# Antibody mutations against the Doc toxin

The target is the death on curing protein, or Doc toxin, from Bacteroidota.

Target sequence: MAKKIKWSPLAEREFKEIIAYWTNRNKSESFSEKLIDLFEDATELIATFPEMGRSTDIENVRQKLVRDYLIFYEVDGEIINILTVWDPRQNPDKLELR

Starting antibody Fv, numbered sequentially along each chain: VH: EVQLVESGGGLVQPGGSLRLSCAASGFANSNGARHWVRQAPGKGLEWVAYIYRLLDYTSYADSVKGRFTISADTSKNTAYLQMNSLRAEDTAVYYCARKLVSYDDSPGNALDYWGQGTLVTVSS VL: DIQMTQSPSSLSASVGDRVTITCRASQSIDNEAAWYQQKPGKAPKLLIYSNSNLQSGVPSRFSGSRSGTDFTLTISSLQPEDFATYYCQQKNEYGRLTFGQGTKVEIK

The two are predicted to dock like this:
């Protein structure tokens, strides 16, 4: 029923860096653990309802806002590829979608 | 058909070690969090630890921090609880559980799938 | 340091009775409580999440509510299968789960 979630190495590294950033900035894991919960829920929702995200210029690639971040994902048959976790405040020329 | 199955419990002396396993089947997302919750005989539930398997992110109850280590093998859809320096008060049934997926705007806190538990007895 | 104080620790009731169990958090950091039913020799079963939402397959005689730091589970008309131990649970600001000590509901 739900599609399988597959994280790209880039997206995984980006998310790990985001979690580390907030833990270090706040001197606490409180927000980092909340963000982990929100991302876990969001990816499960994407797996169940792949069309819920906003479409992009790239066919079968969608975006989903989670707090202050965008999850870009690709619907590939029965697999959802998590392509990147993007901070919209970054330079958009650095955004890399495949 | 969703299942969590714990194994690895047994009798061990104080100061000893055991490794528990939590094998999951029927879940679509193999990277999600896994929790350990324990229950001493005749007592209530006590949260022990969790791992968010994608990132190897871990969190522990104060009562076990420094003695217990949670880990995961995503290729086997299995989480592990390494228990060292065991004490009598660690005697309990250990349950593996999964967090409920929240479909509203708030993060979910509830545990909706539980294994049947594995007994750890720490006794001389 | 958040503590969950659940009351009563036990109660005796008859089939058809209205049963109320209260869980009080020492601080209000997370406003979402869950409730579990546990029968002897079995794993806990989720009843209520996010204070008042019924888990799929749970009878409508179960309900939950919140007032400040007090969280309440109510069984409107107790049935024979409801004799069990009930636990409340919250998540503290560090992401750690905290359970109440349990309420045993016994046959009167």
């Amino acid at each position: 029923m739900a599609k399988k979630i597959k994280w790209s190495p880039l997206a995984e590294r980006e998310f790990k860096e985001i979690i580390a950033y907030w833990t270090n900035r706040n001197k606490s894991e409180s927000f980092s653990e909340k963000l982990i919960d929100l991302f876990e829920d969001a990816t499960e929702l994407i797996a169940t309802f792949p069309e819920m995200g906003r479409s992009t210029d790239i066919e079968n690639v969608r975006q989903k806002l989670v707090r202050d971040y965008l999850i870009f994902y690709e619907v590939d048959g029965e697999i959802i590829n998590i392509l990147t976790v993007w901070d919209p405040r970054q330079n958009p020329d650095k955004l890399e979608l495949r | 058909e969703v299942q969590l199955v714990e194994s690895g419990g047994g009798l061990v002396q104080p100061g000893g070690s055991l490794r528990l396993s939590c094998a999951a089947s029927g879940f679509a997302n193999s990277n999600g969090a896994r929790h350990w919750v324990r229950q001493a005989p005749g007592k209530g539930l006590e949260w022990v630890a969790y791992i968010y398997r994608l990132l190897d992110y871990t969190s522990y109850a104060d009562s076990v921090k420094g003695r217990f280590t949670i880990s995961a093998d995503t290729s086997k859809n299995t989480a592990y609880l390494q228990m060292n320096s065991l004490r009598a008060e660690d005697t309990a049934v250990y349950y593996c559980a999964r967090k409920l997926v929240s479909y509203d705007d708030s993060p979910g806190n509830a545990l909706d799938y539980w294994g049947q538990g594995t007994l750890v007895t720490v006794s001389s | 340091d958040i503590q969950m104080t659940q009351s009563p620790s036990s109660l005796s009731a008859s089939v058809g009775d209205r049963v109320t169990i209260t869980c009080r958090a020492s601080q209000s950091i997370d406003n979402e409580a869950a409730w579990y039913q546990q029968k002897p020799g079995k794993a806990p079963k989720l009843l209520i999440y996010s204070n008042s939402n019924l888990q799929s397959g749970v009878p409508s005689r179960f309900s939950g509510s919140r007032s400040g730091t007090d969280f309440t589970l109510t069984i409107s008309s107790l049935q024979p299968e409801d004799f069990a131990t009930y636990y409340c649970q919250q998540k503290n600001e560090y992401g750690r789960l905290t359970f109440g000590q349990g309420t045993k509901v016994e046959i009167k």

All structures and outcomes described here are predictions from a structural model, and none has been verified by experiment.

1. Is heavy A28W a gain-of-affinity mutation? No, it reduces predicted affinity relative to the starting design, our baseline. In CDR-H1, the alanine lies loosely beside target residues A2 through I5. The tryptophan leaves that stretch and only grazes target E44, which suggests that its large ring finds no useful surface here. The baseline stays.

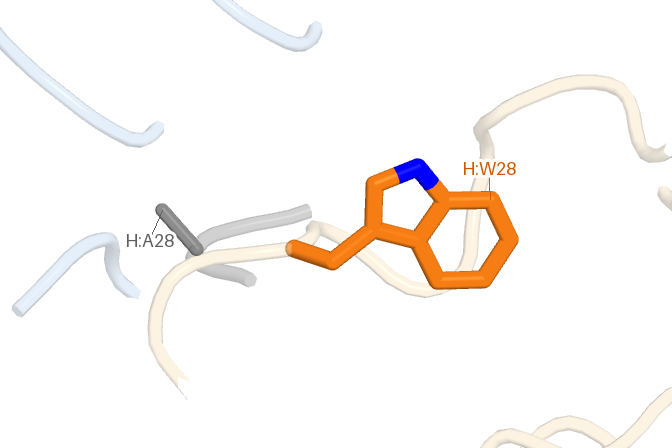
Heavy A28W, with the old binder overlaid on the new pose, the old side chain gray and the new one orange; target residues, blue in the close-ups, are too distant to be drawn here. In every panel, a dashed line is a polar contact in that particular model; the text follows the consensus of the predictions, so the two can differ.

2. Is the heavy Y57D variant predicted to bind more strongly? No, it appears to bind far more weakly. This CDR-H2 tyrosine rests against target I19, E33 and I36 and hydrogen bonds to E29 and E33. Aspartate keeps only a faint touch on I36. It is probably too short to cover the isoleucines, and it brings a negative charge toward the glutamates. We keep the tyrosine.

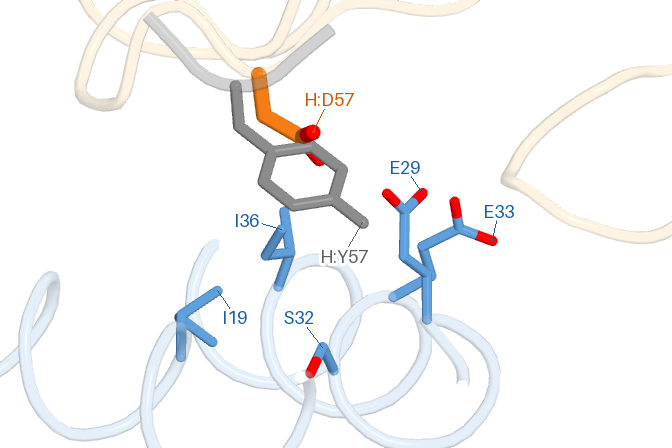
Heavy Y57D with target I19, E29, S32, E33 and I36.

3. How does heavy K99R bind compared with the baseline? It is predicted to bind more tightly. The CDR-H3 lysine lies against target D37 and forms salt bridges with E40 and D41. Arginine preserves all of this and adds a salt bridge to D37 and a hydrogen bond to its backbone. The broad guanidinium group seems better able to span this acidic cluster than lysine's single amine. K99R enters the baseline.

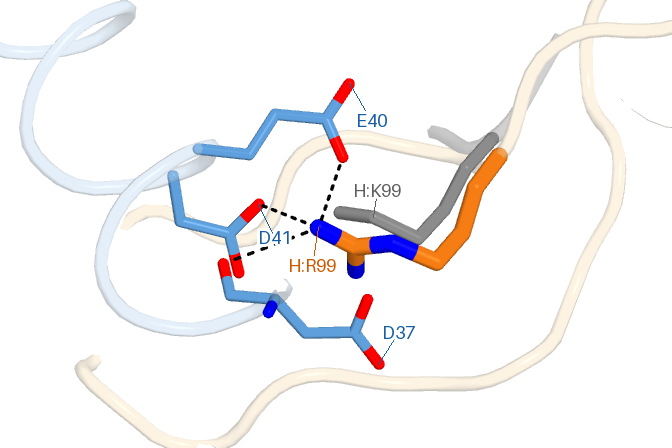
Heavy K99R with target D37, E40 and D41.

4. Is the variant with heavy N29R and L100R an improvement? No, it is a predicted step backward. In CDR-H1, R29 replaces light contact with target I5 and E44 by salt bridges to E40 and E44. In CDR-H3, R100 merely brushes target D41, as the leucine did. These contacts do not explain the loss, but they warn us that new salt bridges need not make a better design. Neither mutation is kept.

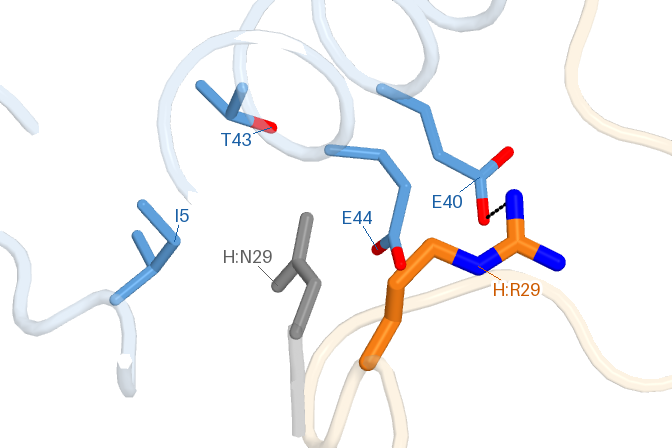
Heavy N29R with target I5, E40, T43 and E44.

5. How does heavy Y52M with heavy D105S stack up against the baseline? Its predicted binding falls behind. The CDR-H2 tyrosine covers target F15, I36 and E40, whereas methionine reaches only I36. Position 105 in CDR-H3 is marginal with either side chain, skimming target L38. Losing the flat aromatic ring is the likelier cause, although the mutations are not tested apart. We set both aside.

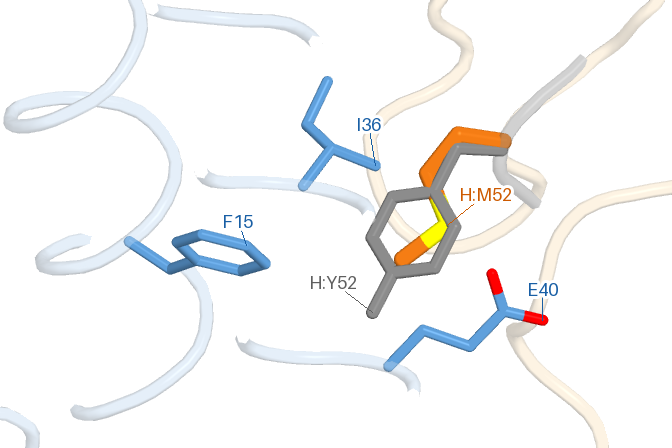
Heavy Y52M with target F15, I36 and E40.

6. If we make heavy N29F, A33S, Y52F and S102T, do we lose affinity? Yes, predicted affinity falls. In CDR-H1, S33 adds a side-chain hydrogen bond to the existing backbone bond with target E40, and in CDR-H3, T102 does likewise with D41. F52 retains the tyrosine's contacts. F29, however, has no lasting contact where asparagine lightly met target I5 and E44, and heavy Y57 loses target I19. We cannot assign the loss to any one mutation, and the baseline stands.

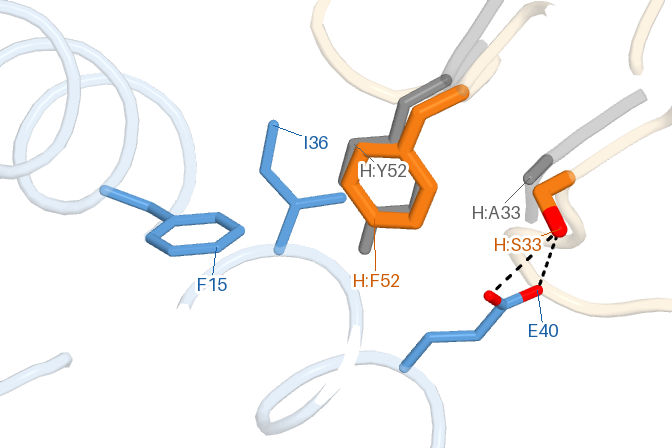
Heavy Y52F and A33S with target F15, I36 and E40.

7. Do heavy G32A, Y50V and S102N, together with light Y94A, give a gain in affinity? No, they greatly reduce predicted affinity. Heavy A32 stays at the fringe of target E40, V50 gives up the tyrosine's slight contact with I36 and D37, and N102 loses the backbone hydrogen bond to D41. Light A94, in CDR-L3, gains a backbone bond to target E33. Meanwhile heavy Y52 loses target F15, and heavy Y57 loses I19 and I36, so disturbed aromatic packing may contribute. The whole set is dropped.

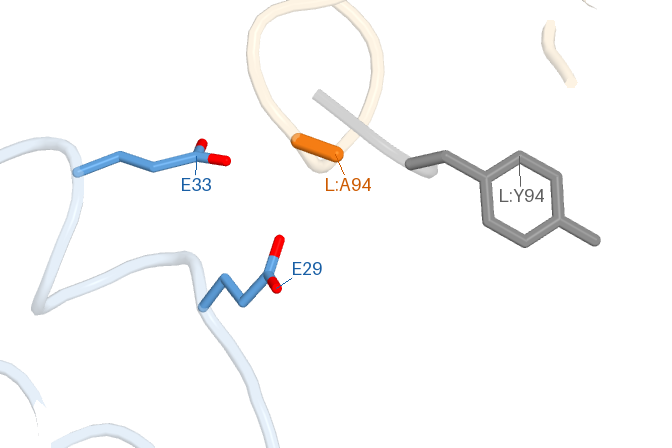
Light Y94A with target E29 and E33, the old binder overlaid on the new pose.

8. Is the heavy V101G variant predicted to bind more strongly? No, it appears to bind much more weakly. The CDR-H3 valine sits against target D41 and E44, while glycine scarcely reaches D41. Even acidic side chains have carbon stems that a nonpolar group can lean on. Glycine probably leaves that space empty and may loosen the loop, and a new salt bridge from heavy R98 to target E44 does not compensate. Valine stays.

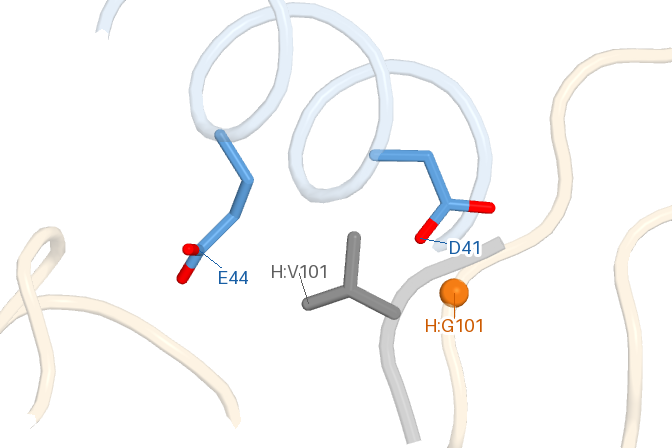
Heavy V101G with target D41 and E44.

9. How does the variant with heavy L54Y and Y57W compare with the baseline? It is predicted to bind more weakly. In CDR-H2, L54 nestles against target W7, E12 and F15, but tyrosine keeps only W7. W57 retains the old ring's packing and adds target S32, yet loses the hydrogen bonds to E29 and E33. Either the poorer fit at 54 or the missing bonds at 57 could be responsible. Neither mutation goes forward.

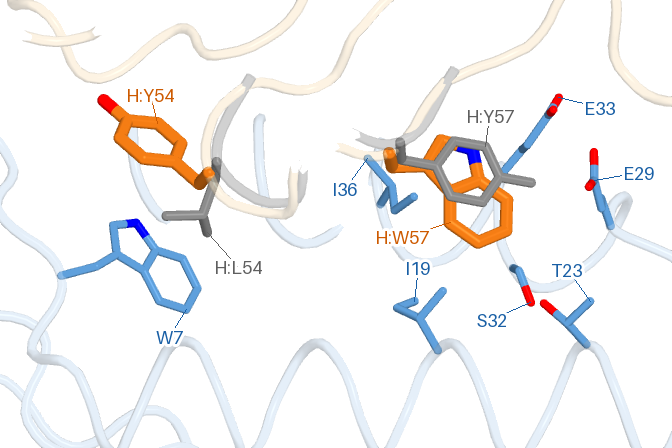
Heavy Y57W and L54Y with target W7, I19, T23, E29, S32, E33 and I36.

10. Is heavy A33S with heavy Y52F an improvement? Yes, the model predicts an improvement. Serine again holds target E40 through both backbone and side chain. Phenylalanine still covers target F15, I36 and E40, so this packing does not appear to need the tyrosine hydroxyl. Light G95 also gains a backbone hydrogen bond to target E33. Both mutations join the baseline and share the credit. Their success without N29F and S102T points to one or both of those as the burden in variant 6.

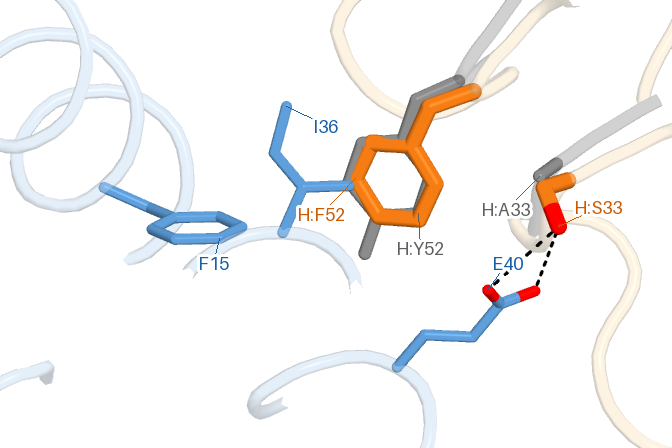
Heavy Y52F and A33S beside target F15, I36 and E40.

11. Where does the variant with heavy L54Q and R99Y stand on binding? It is predicted to be far behind the baseline. Y99 contacts target E40 and hydrogen bonds to D41, but a neutral ring cannot replace arginine's salt bridges. Q54 gives up packing against target W7, E12 and F15, instead meeting I5 and hydrogen bonding to W7, T43 and E44. The antibody shifts on the target, and heavy F52 and L55 lose target F15 and K16, respectively. The new polar contacts seem a poor exchange, and we keep the baseline.

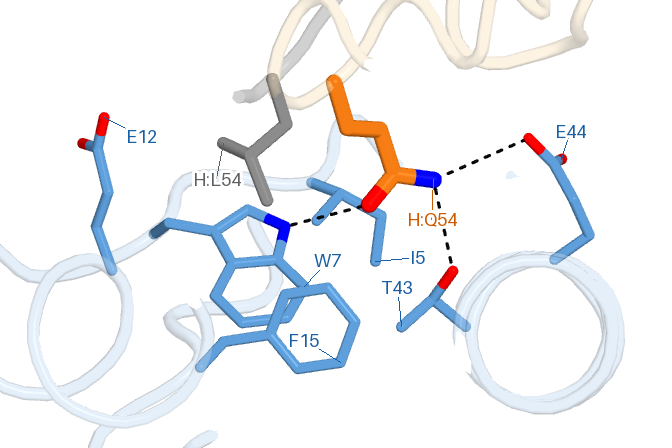
Heavy L54Q with target I5, W7, E12, F15, T43 and E44.

12. If we make heavy N29F and light Y94G, do we lose affinity? Yes, affinity is predicted to fall. In the present baseline, heavy N29 lies against target E44 and hydrogen bonds to it, whereas phenylalanine finds no stable partner. Heavy S33 also loses its backbone bond to target E40. Light position 94 only skims target E33 before and after, so the visible damage is in CDR-H1. Both mutations are discarded.

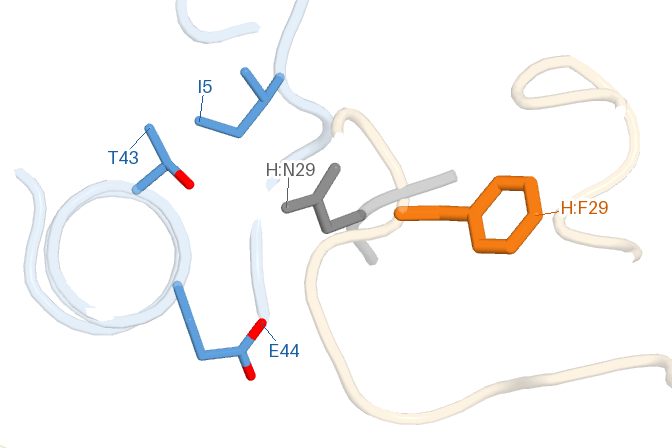
Heavy N29F with target I5, T43 and E44.

13. Is heavy N29F alone a gain-of-affinity mutation? No, it sharply reduces predicted affinity. The hydrogen bond and packing with target E44 disappear, and nothing replaces them. With the mutation isolated, we can infer that a compact amide suits this polar spot better than a ring with no hydrogen-bonding group. The contacts do not explain why the loss is milder when light Y94G is present. We retain N29.

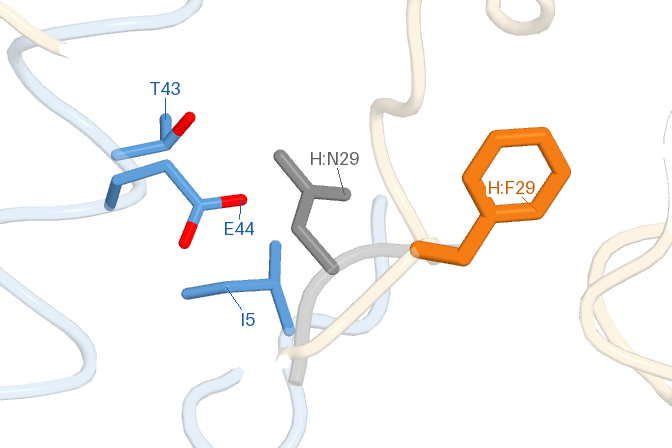
Heavy N29F as a single mutation, with target I5, T43 and E44.

14. Is the variant with heavy F52Y and L55R predicted to bind more strongly? No, it appears to bind more weakly. Restoring tyrosine at 52 leaves that position's contacts unchanged. Its CDR-H2 neighbor L55 lies across target F15, K16 and I19, and arginine fails to settle on any of them. A positive charge plausibly fits badly on a largely nonpolar patch that includes a lysine, although the restored hydroxyl may matter too. The baseline is unchanged.

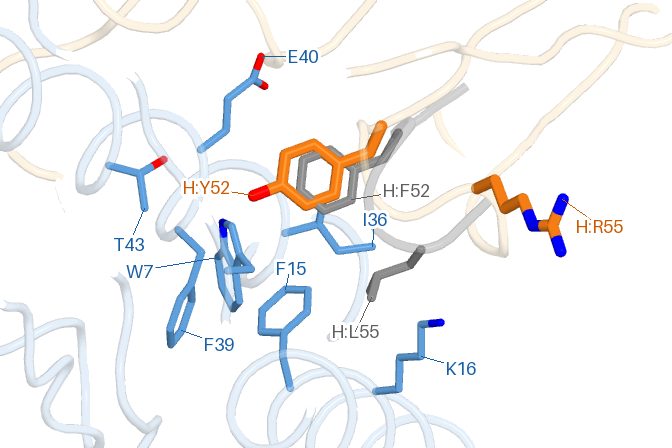
Heavy F52Y and L55R with target W7, F15, K16, I36, F39, E40 and T43.

15. How does heavy S33F with heavy L55K bind compared with the baseline? It is predicted to bind far more weakly. The model cannot place this antibody reliably, so we can reason only from the old contacts. Phenylalanine removes the hydroxyl that bonds to target E40 and may crowd that site, while lysine would put a positive charge near target F15, K16 and I19. Neither mutation is adopted.

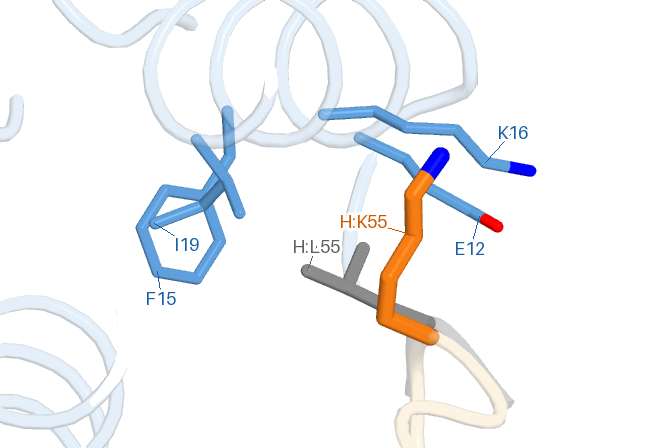
Heavy L55K, overlaid on the earlier design's pose, with target E12, F15, K16 and I19.

16. Is the variant with heavy N31S, V101I and Y103D and light G95H an improvement? Yes, it is a predicted step forward. Heavy I101 extends valine's packing from target D41 and E44 to E40 and L45. Light H95, in CDR-L3, trades a backbone bond to target E33 for packing against it and a hydrogen bond to D37. Heavy D103 still meets target L45, S31 loses only a faint contact with W7, and Y57 lets go of E33. The fuller contacts of I101 and H95 are plausible contributors, but neither is isolated. All four mutations enter the baseline.

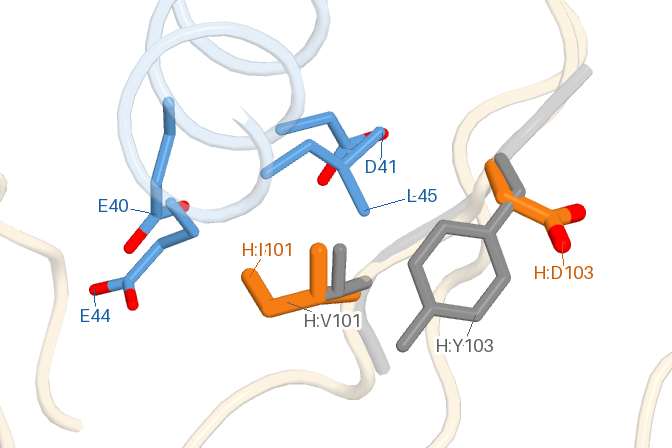
Heavy V101I and Y103D with target E40, D41, E44 and L45.

17. How does the variant with heavy S30T, Y50R, L54W and R98Y stack up? Its predicted binding is far behind the baseline. No trustworthy arrangement of the complex emerges, so the new contacts are unknown. Of the residues replaced, only L54 is well engaged, against target W7, E12 and F15. S30 has no regular contact, Y50 skims target I36 and D37, and R98 skims E44. Tryptophan may be too bulky at 54, or the other mutations may disrupt the loops. We keep none of them.

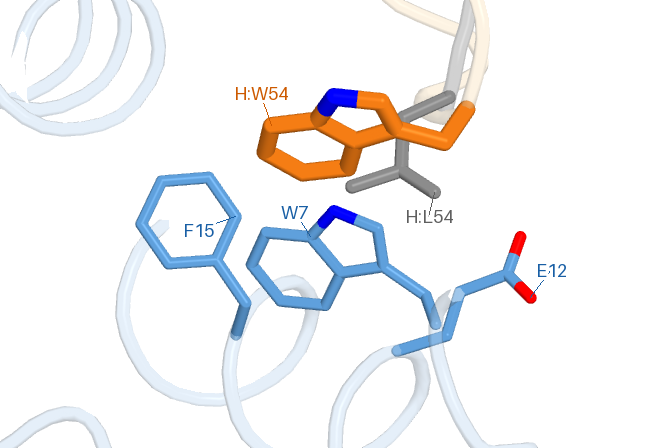
Heavy L54W with target W7, E12 and F15.

18. If we make heavy N29F and Y50H, do we lose affinity? Yes, predicted affinity drops. N29 now hydrogen bonds to target T43 and E44, while phenylalanine only brushes E44. H50 loses the tyrosine's weak contact with target I36 and D37. Heavy A28 and S30 pick up hydrogen bonds to target E44 and T43, but heavy S33 loses its backbone bond to E40 and Y57 its bond to E29. The result agrees with the cost of N29F alone, and the baseline holds.

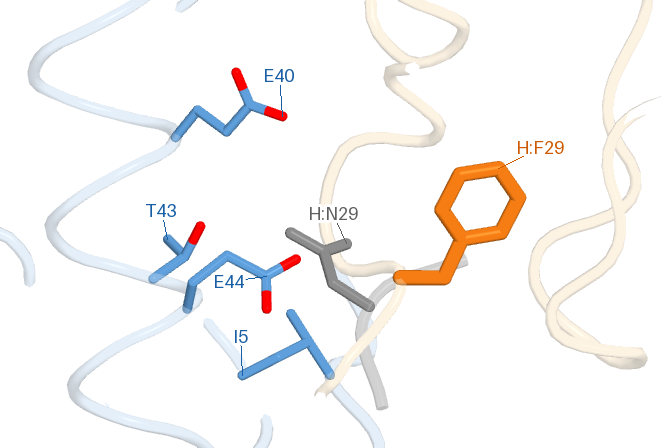
Heavy N29F with target I5, E40, T43 and E44.

The best design overall is variant 16, which carries heavy N31S, A33S, Y52F, K99R, V101I and Y103D and light G95H. It is predicted to bind far better than the starting antibody, and the model is confident in its interface.

Final sequence: VH: EVQLVESGGGLVQPGGSLRLSCAASGFANSSGSRHWVRQAPGKGLEWVAYIFRLLDYTSYADSVKGRFTISADTSKNTAYLQMNSLRAEDTAVYYCARRLISDDDSPGNALDYWGQGTLVTVSS VL: DIQMTQSPSSLSASVGDRVTITCRASQSIDNEAAWYQQKPGKAPKLLIYSNSNLQSGVPSRFSGSRSGTDFTLTISSLQPEDFATYYCQQKNEYHRLTFGQGTKVEIK

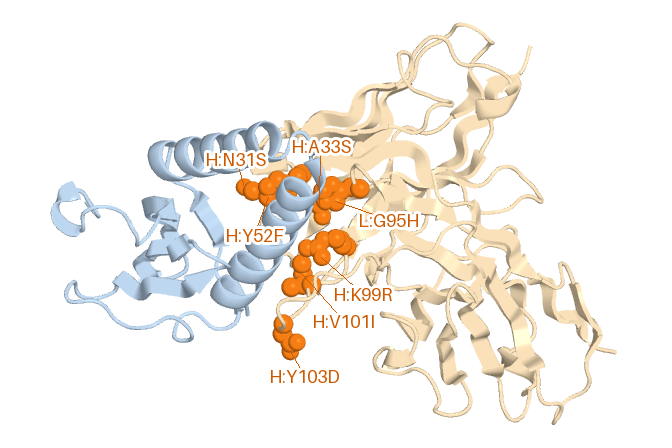
The whole final complex, with the target pale blue, the antibody pale orange and the side chains that differ from the start shown as orange spheres.

What does this target want from a binder? Along its acidic helix, the predictions favor arginine at heavy 99 to bridge target D37, E40 and D41, with a branched nonpolar side chain at heavy 101 lying against D41 and E44. Around them, they favor compact hydrogen-bonding residues: heavy N29 for target T43 and E44, heavy S33 for E40, and heavy S102, whose backbone holds D41. Light H95 reaches target E33 and D37, though its benefit, like that of heavy S33, is seen only in combination.

On the neighboring, more nonpolar surface, the predictions favor an aromatic ring at heavy 52 over target F15 and I36, leucines at heavy 54 and 55 against W7, F15 and K16, and tyrosine at heavy 57 to join packing on I36 with a hydrogen bond to E29.

They argue most directly against tryptophan at heavy 28, phenylalanine at 29, aspartate at 57 and glycine at 101. Combined mutations also caution against replacing heavy L54, placing a positive charge at 55, adding bulk at 33 or removing the charge at 99. Although much of this site is acidic, the predictions reward positive charge only at heavy 99, where it fits the target's cluster of carboxylates.